# Designing a Three-Helix Patch for the Open Face of a Lipocalin-Like Domain

The surface covered here is one face of a β-sheet and the loops beside it. It is a mixed surface: histidines and a few greasy side chains sit among several acidic ones, so a binder meets ring-shaped, oily and negatively charged neighbors within a short distance. The target is a lipocalin-like domain-containing protein, and the binder is a 68-residue helical minibinder.

Target sequence: MTAPAGCQLIGRWRIIEADLWDRGYLNLGGPATITIGPDNNGEIAFGALQAGLDLSYGLSIVHFTWGGCDEMDDVTGDGHAELLDDGSIEITFAYHNGDEAILKAVRQTSSTAC

Starting binder sequence: LSREDKRALRVIHIAFKNPGGDEFYMKEAKEYLKIVKKDEKLRKIIAEELKALSPDAYERYLKYLKEV

Predicted starting complex, target first:
Amino acid sequence: MTAPAGCQLIGRWRIIEADLWDRGYLNLGGPATITIGPDNNGEIAFGALQAGLDLSYGLSIVHFTWGGCDEMDDVTGDGHAELLDDGSIEITFAYHNGDEAILKAVRQTSSTAC
Amino acid sequence: LSREDKRALRVIHIAFKNPGGDEFYMKEAKEYLKIVKKDEKLRKIIAEELKALSPDAYERYLKYLKEV
């Protein structure tokens, strides 16, 4: 399998905003992050949610399914991350039970504070 | 792309990523293909995305597109 050459979404991203949760909740368990790896695997953590991602690479978008836990509950869903013009990503994070969250994330680098 | 178009792409992309894909996504993908078949613009976008994903995924997409 070939990820698009120079897939700009691969990396570690800090989730800075969400439509369904405030920043206090997002960072409840530590820094809220999404990691998009090059090997069809990723992970996302925010609030009480921790989930693994199964990635499907598009041209400027990464689709995924996810599964993990939200506090004590097993939860699953799907979604995508889309690269924006300013270099951030917009994440659609959809639960199989019907809820859908829109998250905003910026690239995390070792040389800068978020 | 509209929100509905992005969901169609997402479901189709997930469904055809692997041979013998997830039954839930295959079912939804086949419903979306009926819409995609009639929308040349969306059909081309999805074709390009699946070509980038893998030749096998693109071939599965074409197969099921013909069947709906």

Structures and outcomes alike are computed: the effects described here are likely, but no experiment has verified them.

In the starting model, helix 1 of the binder does most of the work. Its K6 pairs with the target's E82, R10 forms salt bridges with D78 and E100, and H13 and I14 cover S56, Y57, H63 and T65. Helix 2 adds Y25, near the target's T65, D78 and H96. Helix 3 brings E49 and A52 to the loop at G58 and L59, with L53 near M1. Each step below is compared with the parent sequence, meaning the best design so far.

## I12->M and H13->F

For this binder, I12->M with H13->F is predicted to hinder binding, by a large margin, so the parent sequence stays as it was. Both residues are in helix 1. I12 has no steady contact with the target, while H13 hydrogen-bonds to the target's S56 and to the backbone of Y57 and lies against S56, Y57 and H63. The model finds no reliable placement for the variant. Phenylalanine keeps a ring but cannot make histidine's hydrogen bonds, which may contribute, though the two replacements are not separated.

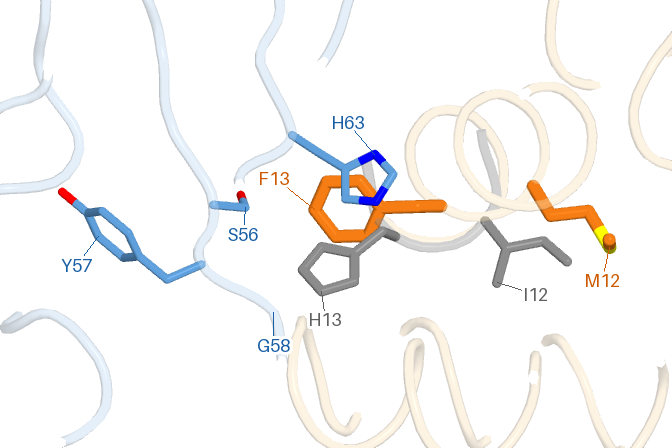
Binder replacements H13->F and I12->M near the target's S56, Y57, G58 and H63, with the old side chains in gray, the new ones in orange and the target's residues in blue. Throughout, dashed lines are the polar contacts of just the one model drawn; the text counts only contacts that most of the models share.

## R10->Y, K17->R and E49->M

Following R10->Y, K17->R and E49->M, this binder is expected to bind the target much more weakly, and the parent sequence is kept. R10, in helix 1, bridges the target's D78 and E100, hydrogen-bonds to H80 and rests on H63 and G79. K17, in the loop after helix 1, pairs with D54 and reaches S56 and the backbone of L55. E49, in helix 3, touches G58 and L59 and hydrogen-bonds to the L59 backbone. No trustworthy pose emerges to show what replaces these contacts. The loss of acidic E49 is a plausible contributor, but three changes at once leave the blame shared.

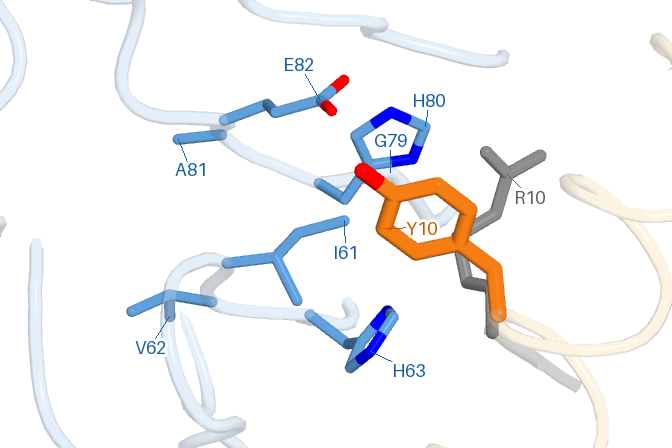
Binder replacement R10->Y, laid onto the earlier design's pose, near the target's I61, V62, H63, G79, H80, A81 and E82.

## E49->V and A52->F

E49->V together with A52->F was evaluated for its effect on binding to the target, and the computed call is strongly unfavorable; the parent sequence does not change. These helix 3 residues both meet the loop at the target's L59: E49 through packing and a backbone-directed hydrogen bond, A52 through packing alone. The variant's placement is too uncertain to compare contacts. Valine has no polar group with which to replace E49's hydrogen bond, a likely part of the problem, while the effect of the larger ring at 52 remains unresolved.

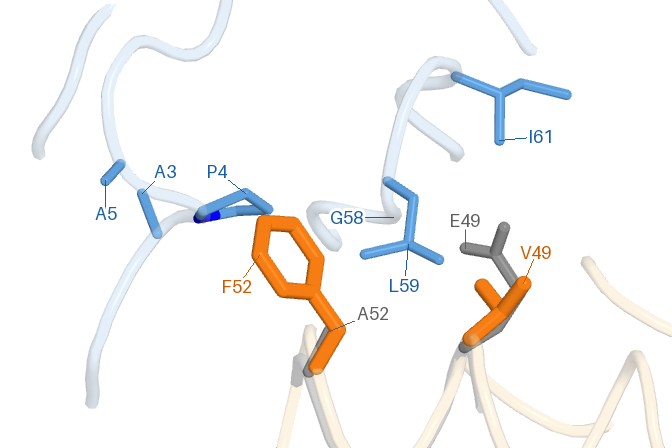
Binder replacements E49->V and A52->F, laid onto the earlier design's pose, near the target's A3, P4, A5, G58, L59 and I61.

## A52->K and L53->Q

As far as binding the target goes, A52->K with L53->Q is predicted to be highly detrimental, and the parent sequence carries on. In helix 3, A52 lies against the target's L59 and L53 against M1, both small greasy contacts. The model gives no dependable arrangement for the new side chains. Both replacements put polar chemistry where the target offers oily side chains, which may be a poor match, but neither is tested alone.

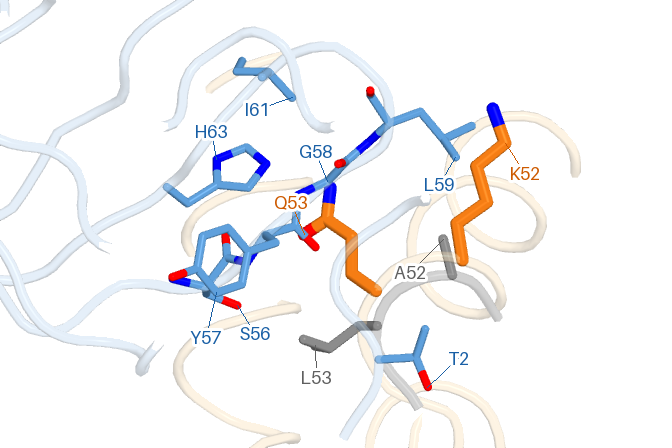
Binder replacements L53->Q and A52->K, laid onto the earlier design's pose, near the target's T2, S56, Y57, G58, L59, I61 and H63.

## E49->Q

The binder with E49->Q is predicted to underperform the parent sequence by a wide margin, so E49 stays. This replacement is made alone. In the parent sequence, E49 packs on the target's G58 and L59 and hydrogen-bonds to the L59 backbone. Glutamine is nearly the same size and still polar, yet the predicted complex loses its definition. Since the main difference is charge, the negative charge itself probably matters here.

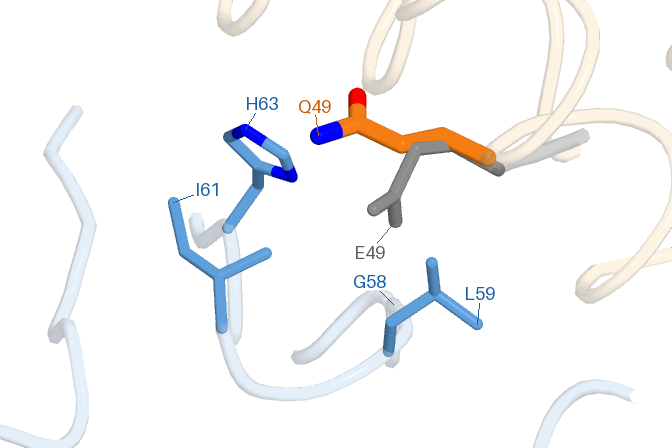
Binder replacement E49->Q near the target's G58, L59, I61 and H63.

## F24->Y, Y25->M and E28->R

The variant with F24->Y, Y25->M and E28->R is thought to leave this binder better able to bind the target, and it becomes the new parent sequence. All three residues are in helix 2. F24 only grazes the target's H96, whereas Y24 packs against it. Y25 loses its contact with T65 and its hydrogen bonds to D78 and H96; M25 keeps just the packing on D78. R28 gains a salt bridge with D78 where E28 had no steady partner.

Elsewhere in the binder, R7 now pairs with the target's E100, I14 reaches H63 and E49 hydrogen-bonds to H63, while K17 gives up D54. Placing a positive charge beside acidic D78 is a sensible part of the explanation, but the three replacements share the credit.

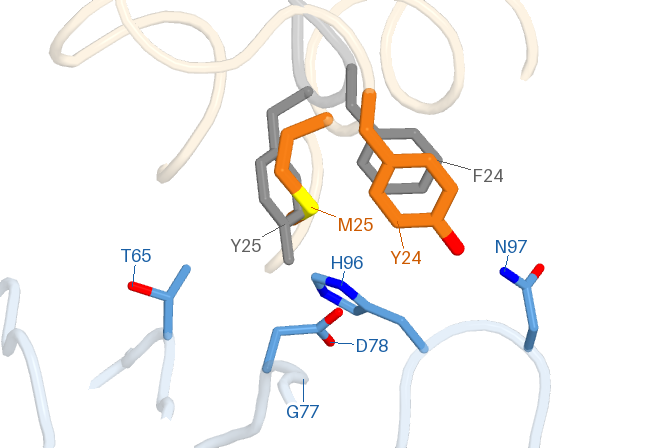
Binder replacements Y25->M and F24->Y near the target's T65, G77, D78, H96 and N97.

## Y24->T and M25->K

For this binder, Y24->T with M25->K is predicted to hinder binding severely, and the parent sequence is retained. In helix 2, Y24 packs on the target's H96 and M25 on D78. With the replacements, the model commits to no clear pose. Threonine is small and has no ring, so it probably covers H96 less well than tyrosine; the share owed to K25 cannot be told from this step.

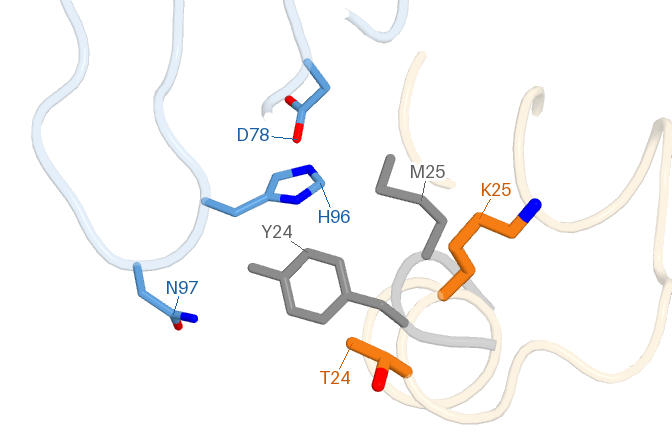
Binder replacements M25->K and Y24->T, laid onto the earlier design's pose, near the target's D78, H96 and N97.

## L9->K

Following L9->K, this binder is expected to bind the target far more weakly, so the leucine remains. L9 sits in helix 1 and packs on the target's H63. The model cannot place the lysine variant with confidence. A charged side chain is a poor substitute for a greasy one in a packed setting, which probably accounts for some of the loss.

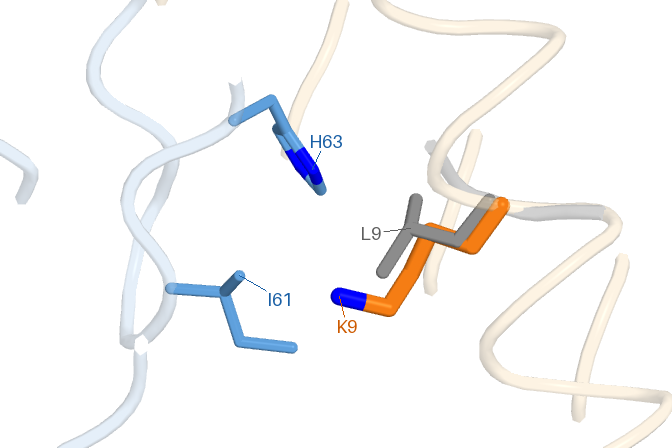
Binder replacement L9->K, laid onto the earlier design's pose, near the target's I61 and H63.

## E49->R

E49->R was evaluated for its effect on binding to the target, and the predicted call is strongly unfavorable; the parent sequence holds. In the current model, E49 of helix 3 packs on the target's G58 and L59 and hydrogen-bonds to H63. Arginine yields no well-defined complex. It reverses the charge at this position, and together with the glutamine result this suggests that an acid is needed, not just any polar group.

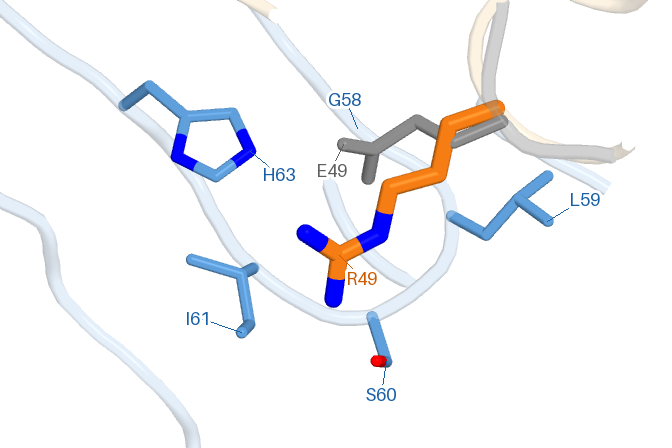
Binder replacement E49->R, laid onto the earlier design's pose, near the target's G58, L59, S60, I61 and H63.

## Y24->E

As far as binding the target goes, Y24->E is predicted to be very detrimental, and Y24 is kept. Tested alone, this helix 2 replacement removes the ring that packs on the target's H96. The resulting pose is too uncertain to interpret contact by contact. Glutamate has no aromatic surface to offer the histidine, a likely reason for the drop.

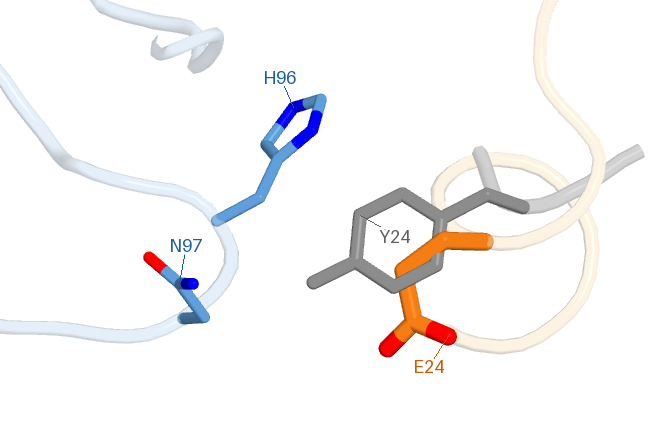
Binder replacement Y24->E near the target's H96 and N97.

## M25->R

The binder with M25->R is predicted to underperform the parent sequence badly, so methionine stays in helix 2. M25 packs on the target's D78, and the model offers no firm placement for arginine. A positive charge near an acid might look attractive, so the known contacts do not explain this result.

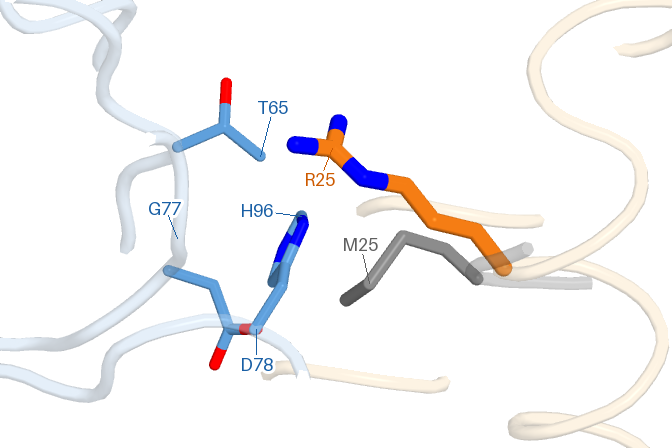
Binder replacement M25->R, laid onto the earlier design's pose, near the target's T65, G77, D78 and H96.

## H13->F and Y24->E

The variant with H13->F and Y24->E is thought to leave this binder much less able to bind the target, and the parent sequence is unchanged. This time the contacts can be read. F13 still packs on the target's S56 and H63 but loses H13's hydrogen bond to S56. E24 has no steady contact, where Y24 packed on H96. Elsewhere, R10 loses its packing on H80, and I14 loses H63 and T65. Losing the ring at 24 is a likely cause, since Y24->E alone is also predicted to be harmful; the separate effect of F13 stays unknown.

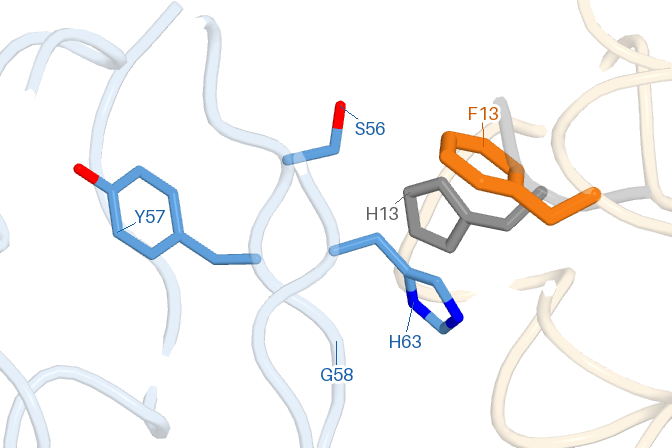
Binder replacement H13->F near the target's S56, Y57, G58 and H63.

## R3->L, R10->N and Y24->R

For this binder, R3->L, R10->N and Y24->R together are predicted to hinder binding greatly, and none is carried forward. In helix 1, R3 pairs with the target's E100 and packs on I102, while R10 bridges D78 and E100, hydrogen-bonds to H80 and packs on H63, G79 and H80. Y24, in helix 2, covers H96. The variant has no dependable pose. Loss of the aromatic ring at 24 may again contribute, but this step cannot assign separate effects to positions 3 and 10.

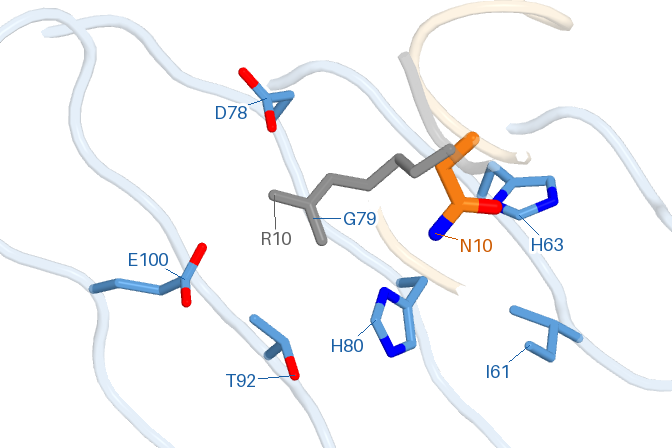
Binder replacement R10->N, laid onto the earlier design's pose, near the target's I61, H63, D78, G79, H80, T92 and E100.

## R3->V, K17->Q and Y24->S

Following R3->V, K17->Q and Y24->S, this binder is expected to bind the target much more weakly, leaving the parent sequence in place. R3 contributes its salt bridge with the target's E100 and its packing on I102. K17 hydrogen-bonds to S56 and to the L55 backbone and packs on S56, and Y24 covers H96. No convincing arrangement replaces them. Serine lacks tyrosine's ring, one probable weakness, though the three changes remain entangled.

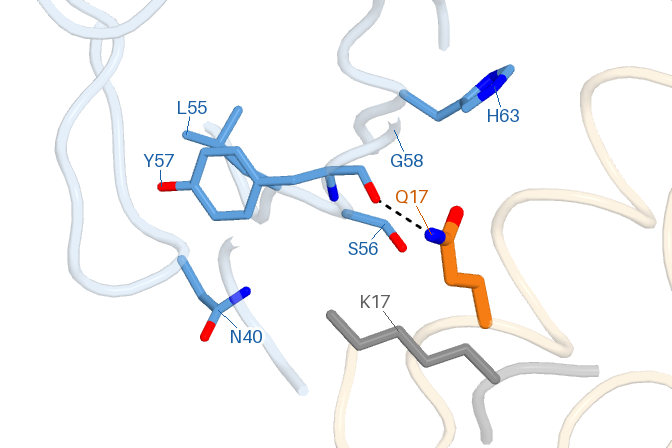
Binder replacement K17->Q near the target's N40, L55, S56, Y57, G58 and H63.

## N18->P and E59->K

N18->P with E59->K was evaluated for its effect on binding to the target, and the predicted call is favorable; both replacements enter the parent sequence. N18 is in the loop after helix 1 and E59 is in helix 4. Neither position has a steady target contact before or after. The one listed change is a loss: K17 no longer hydrogen-bonds to the backbone of the target's L55. The contacts therefore do not explain the gain, nor can it be divided between the two.

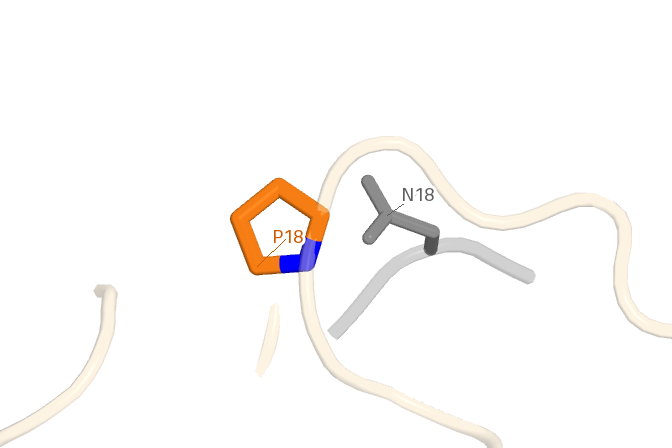
Binder replacement N18->P, with no target residue close enough to be drawn.

## Y24->D

As far as binding the target goes, Y24->D is predicted to be highly detrimental, so the parent sequence keeps its tyrosine. This single replacement in helix 2 leaves D24 with only a marginal touch on the target's H96, where Y24 packs firmly. Aspartate is smaller and has no ring, which fits the lost contact.

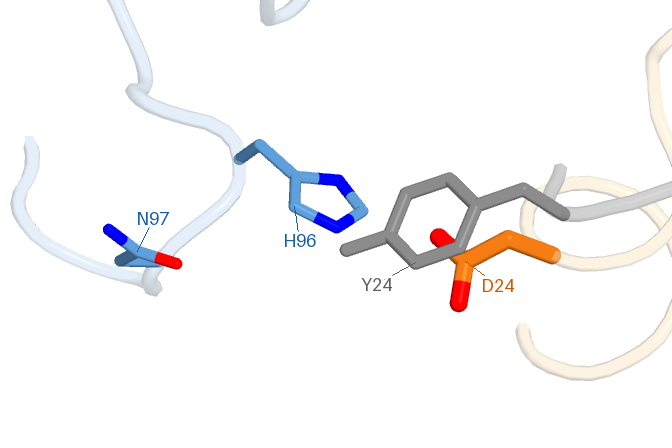
Binder replacement Y24->D near the target's H96 and N97.

## R10->S

The binder with R10->S is predicted to outbind the parent sequence, and the serine is carried forward. In helix 1, R10 has salt bridges with the target's D78 and E100, a hydrogen bond to H80, and packing on H63, G79 and H80. S10 gives up both salt bridges but hydrogen-bonds to H63, H80 and the G79 backbone, and still packs on the two histidines.

Around it, R3 gains a salt bridge with the target's E90, K6 packs on I61 and E82, and L9 lets go of H63. A small polar side chain apparently suits this histidine-rich spot better than a long charged one.

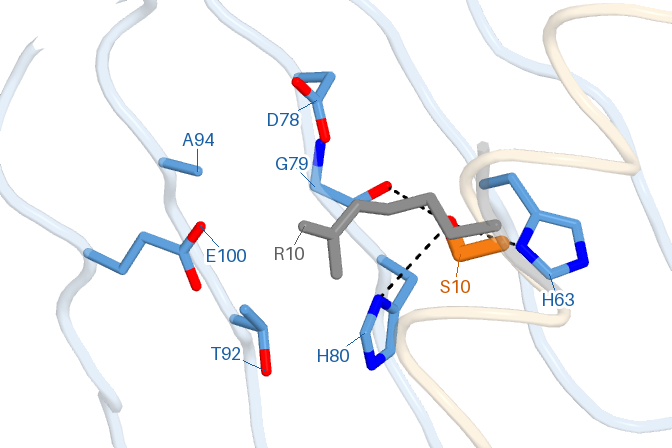
Binder replacement R10->S near the target's H63, D78, G79, H80, T92, A94 and E100.

## E48->D

The E48->D variant is thought to leave this binder about as able to bind the target as before, so the parent sequence is not updated. E48, in helix 3, packs on the target's L59, while the shorter D48 scarcely reaches it. The charge is unchanged, and the thinner contact seems to cost little.

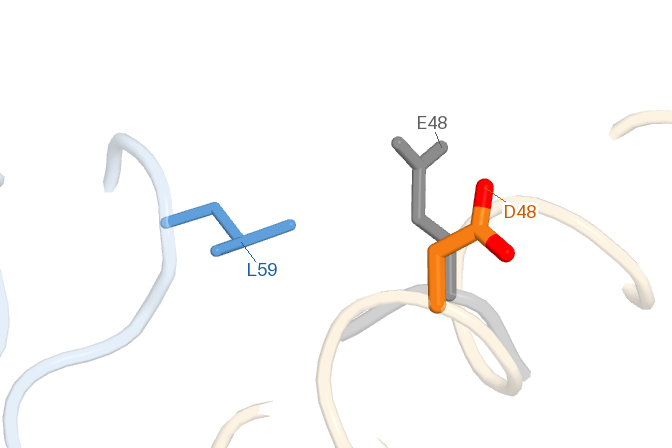
Binder replacement E48->D near the target's L59.

## Y24->W, M25->F and R28->E

For this binder, Y24->W, M25->F and R28->E together are predicted to hinder binding strongly, and the parent sequence stands. All three are in helix 2. W24 still packs on the target's H96 but loses Y24's hydrogen bond to the N97 backbone. F25 touches T65 and H96 as well as D78, and L9 regains H63. Against that, E28 loses R28's salt bridge with E100, R3 loses E90, K6 loses its packing on E82 and R7 loses its packing on T92. A negative charge at 28, facing an acidic surface, is a likely contributor, but the replacements are not separated.

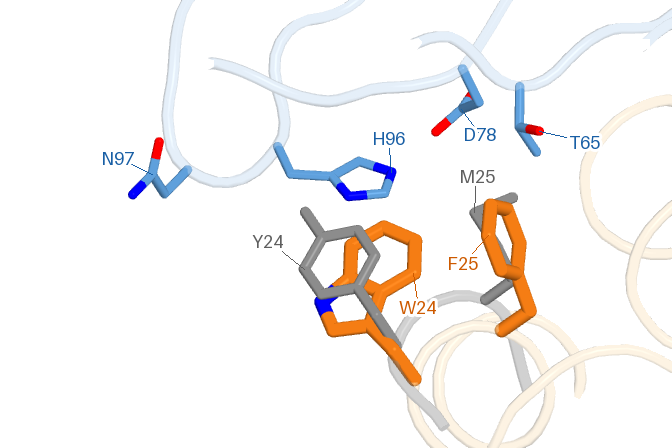
Binder replacements M25->F and Y24->W near the target's T65, D78, H96 and N97.

## The best design overall

The best design is the parent sequence reached with R10->S. It carries R10->S, N18->P, F24->Y, Y25->M, E28->R and E59->K, and is predicted to bind far better than the starting binder, through a confidently modelled interface.

Best binder sequence: LSREDKRALSVIHIAFKPPGGDEYMMKRAKEYLKIVKKDEKLRKIIAEELKALSPDAYKRYLKYLKEV

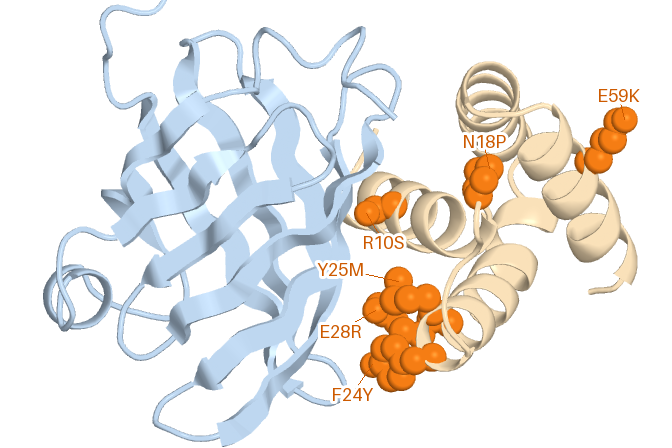
The whole final complex, with the target in pale blue, the binder in pale orange and the side chains that differ from the start as orange spheres.

## What this target wants from a binder

The predictions favor basic side chains facing the target's acids. In the best model, R3 pairs with E90, K6 with E82, R7 with D78 and E100, and R28 with E100. Positions 3 and 28 were changed only in company, so their individual value is inferred. Nor is more positive charge always better: M25->R is predicted to fail alone, and position 10 gains when arginine becomes serine.

Around the target's H63 and H80, the predictions favor a small polar side chain at 10. Tyrosine and asparagine there were tried only alongside other changes, so neither is ruled out. H13, which hydrogen-bonds to S56 and H63, is best kept, though phenylalanine was never tested by itself. I14 supplies greasy contact with H63, F64 and T65. L9 should stay greasy rather than become lysine, even though its contact with H63 is absent from the best model.

Position 24 calls for tyrosine, which packs on H96 and hydrogen-bonds to the N97 backbone. Glutamate and aspartate each fail alone in the predictions; tryptophan remains unresolved because it came with other changes. Beside it, methionine at 25 is the safest choice on present evidence.

At the G58 and L59 loop, E49 is the clearest requirement: the predictions disfavor even glutamine, its closest uncharged match, as well as arginine. Its neighbor E48 tolerates aspartate. Polar or bulky replacements at A52, and a polar one at L53, are best avoided for now, with the caution that none was tested alone. Finally, positions 18 and 59 are a reminder that changes away from the interface can accompany a predicted gain that contacts alone do not explain.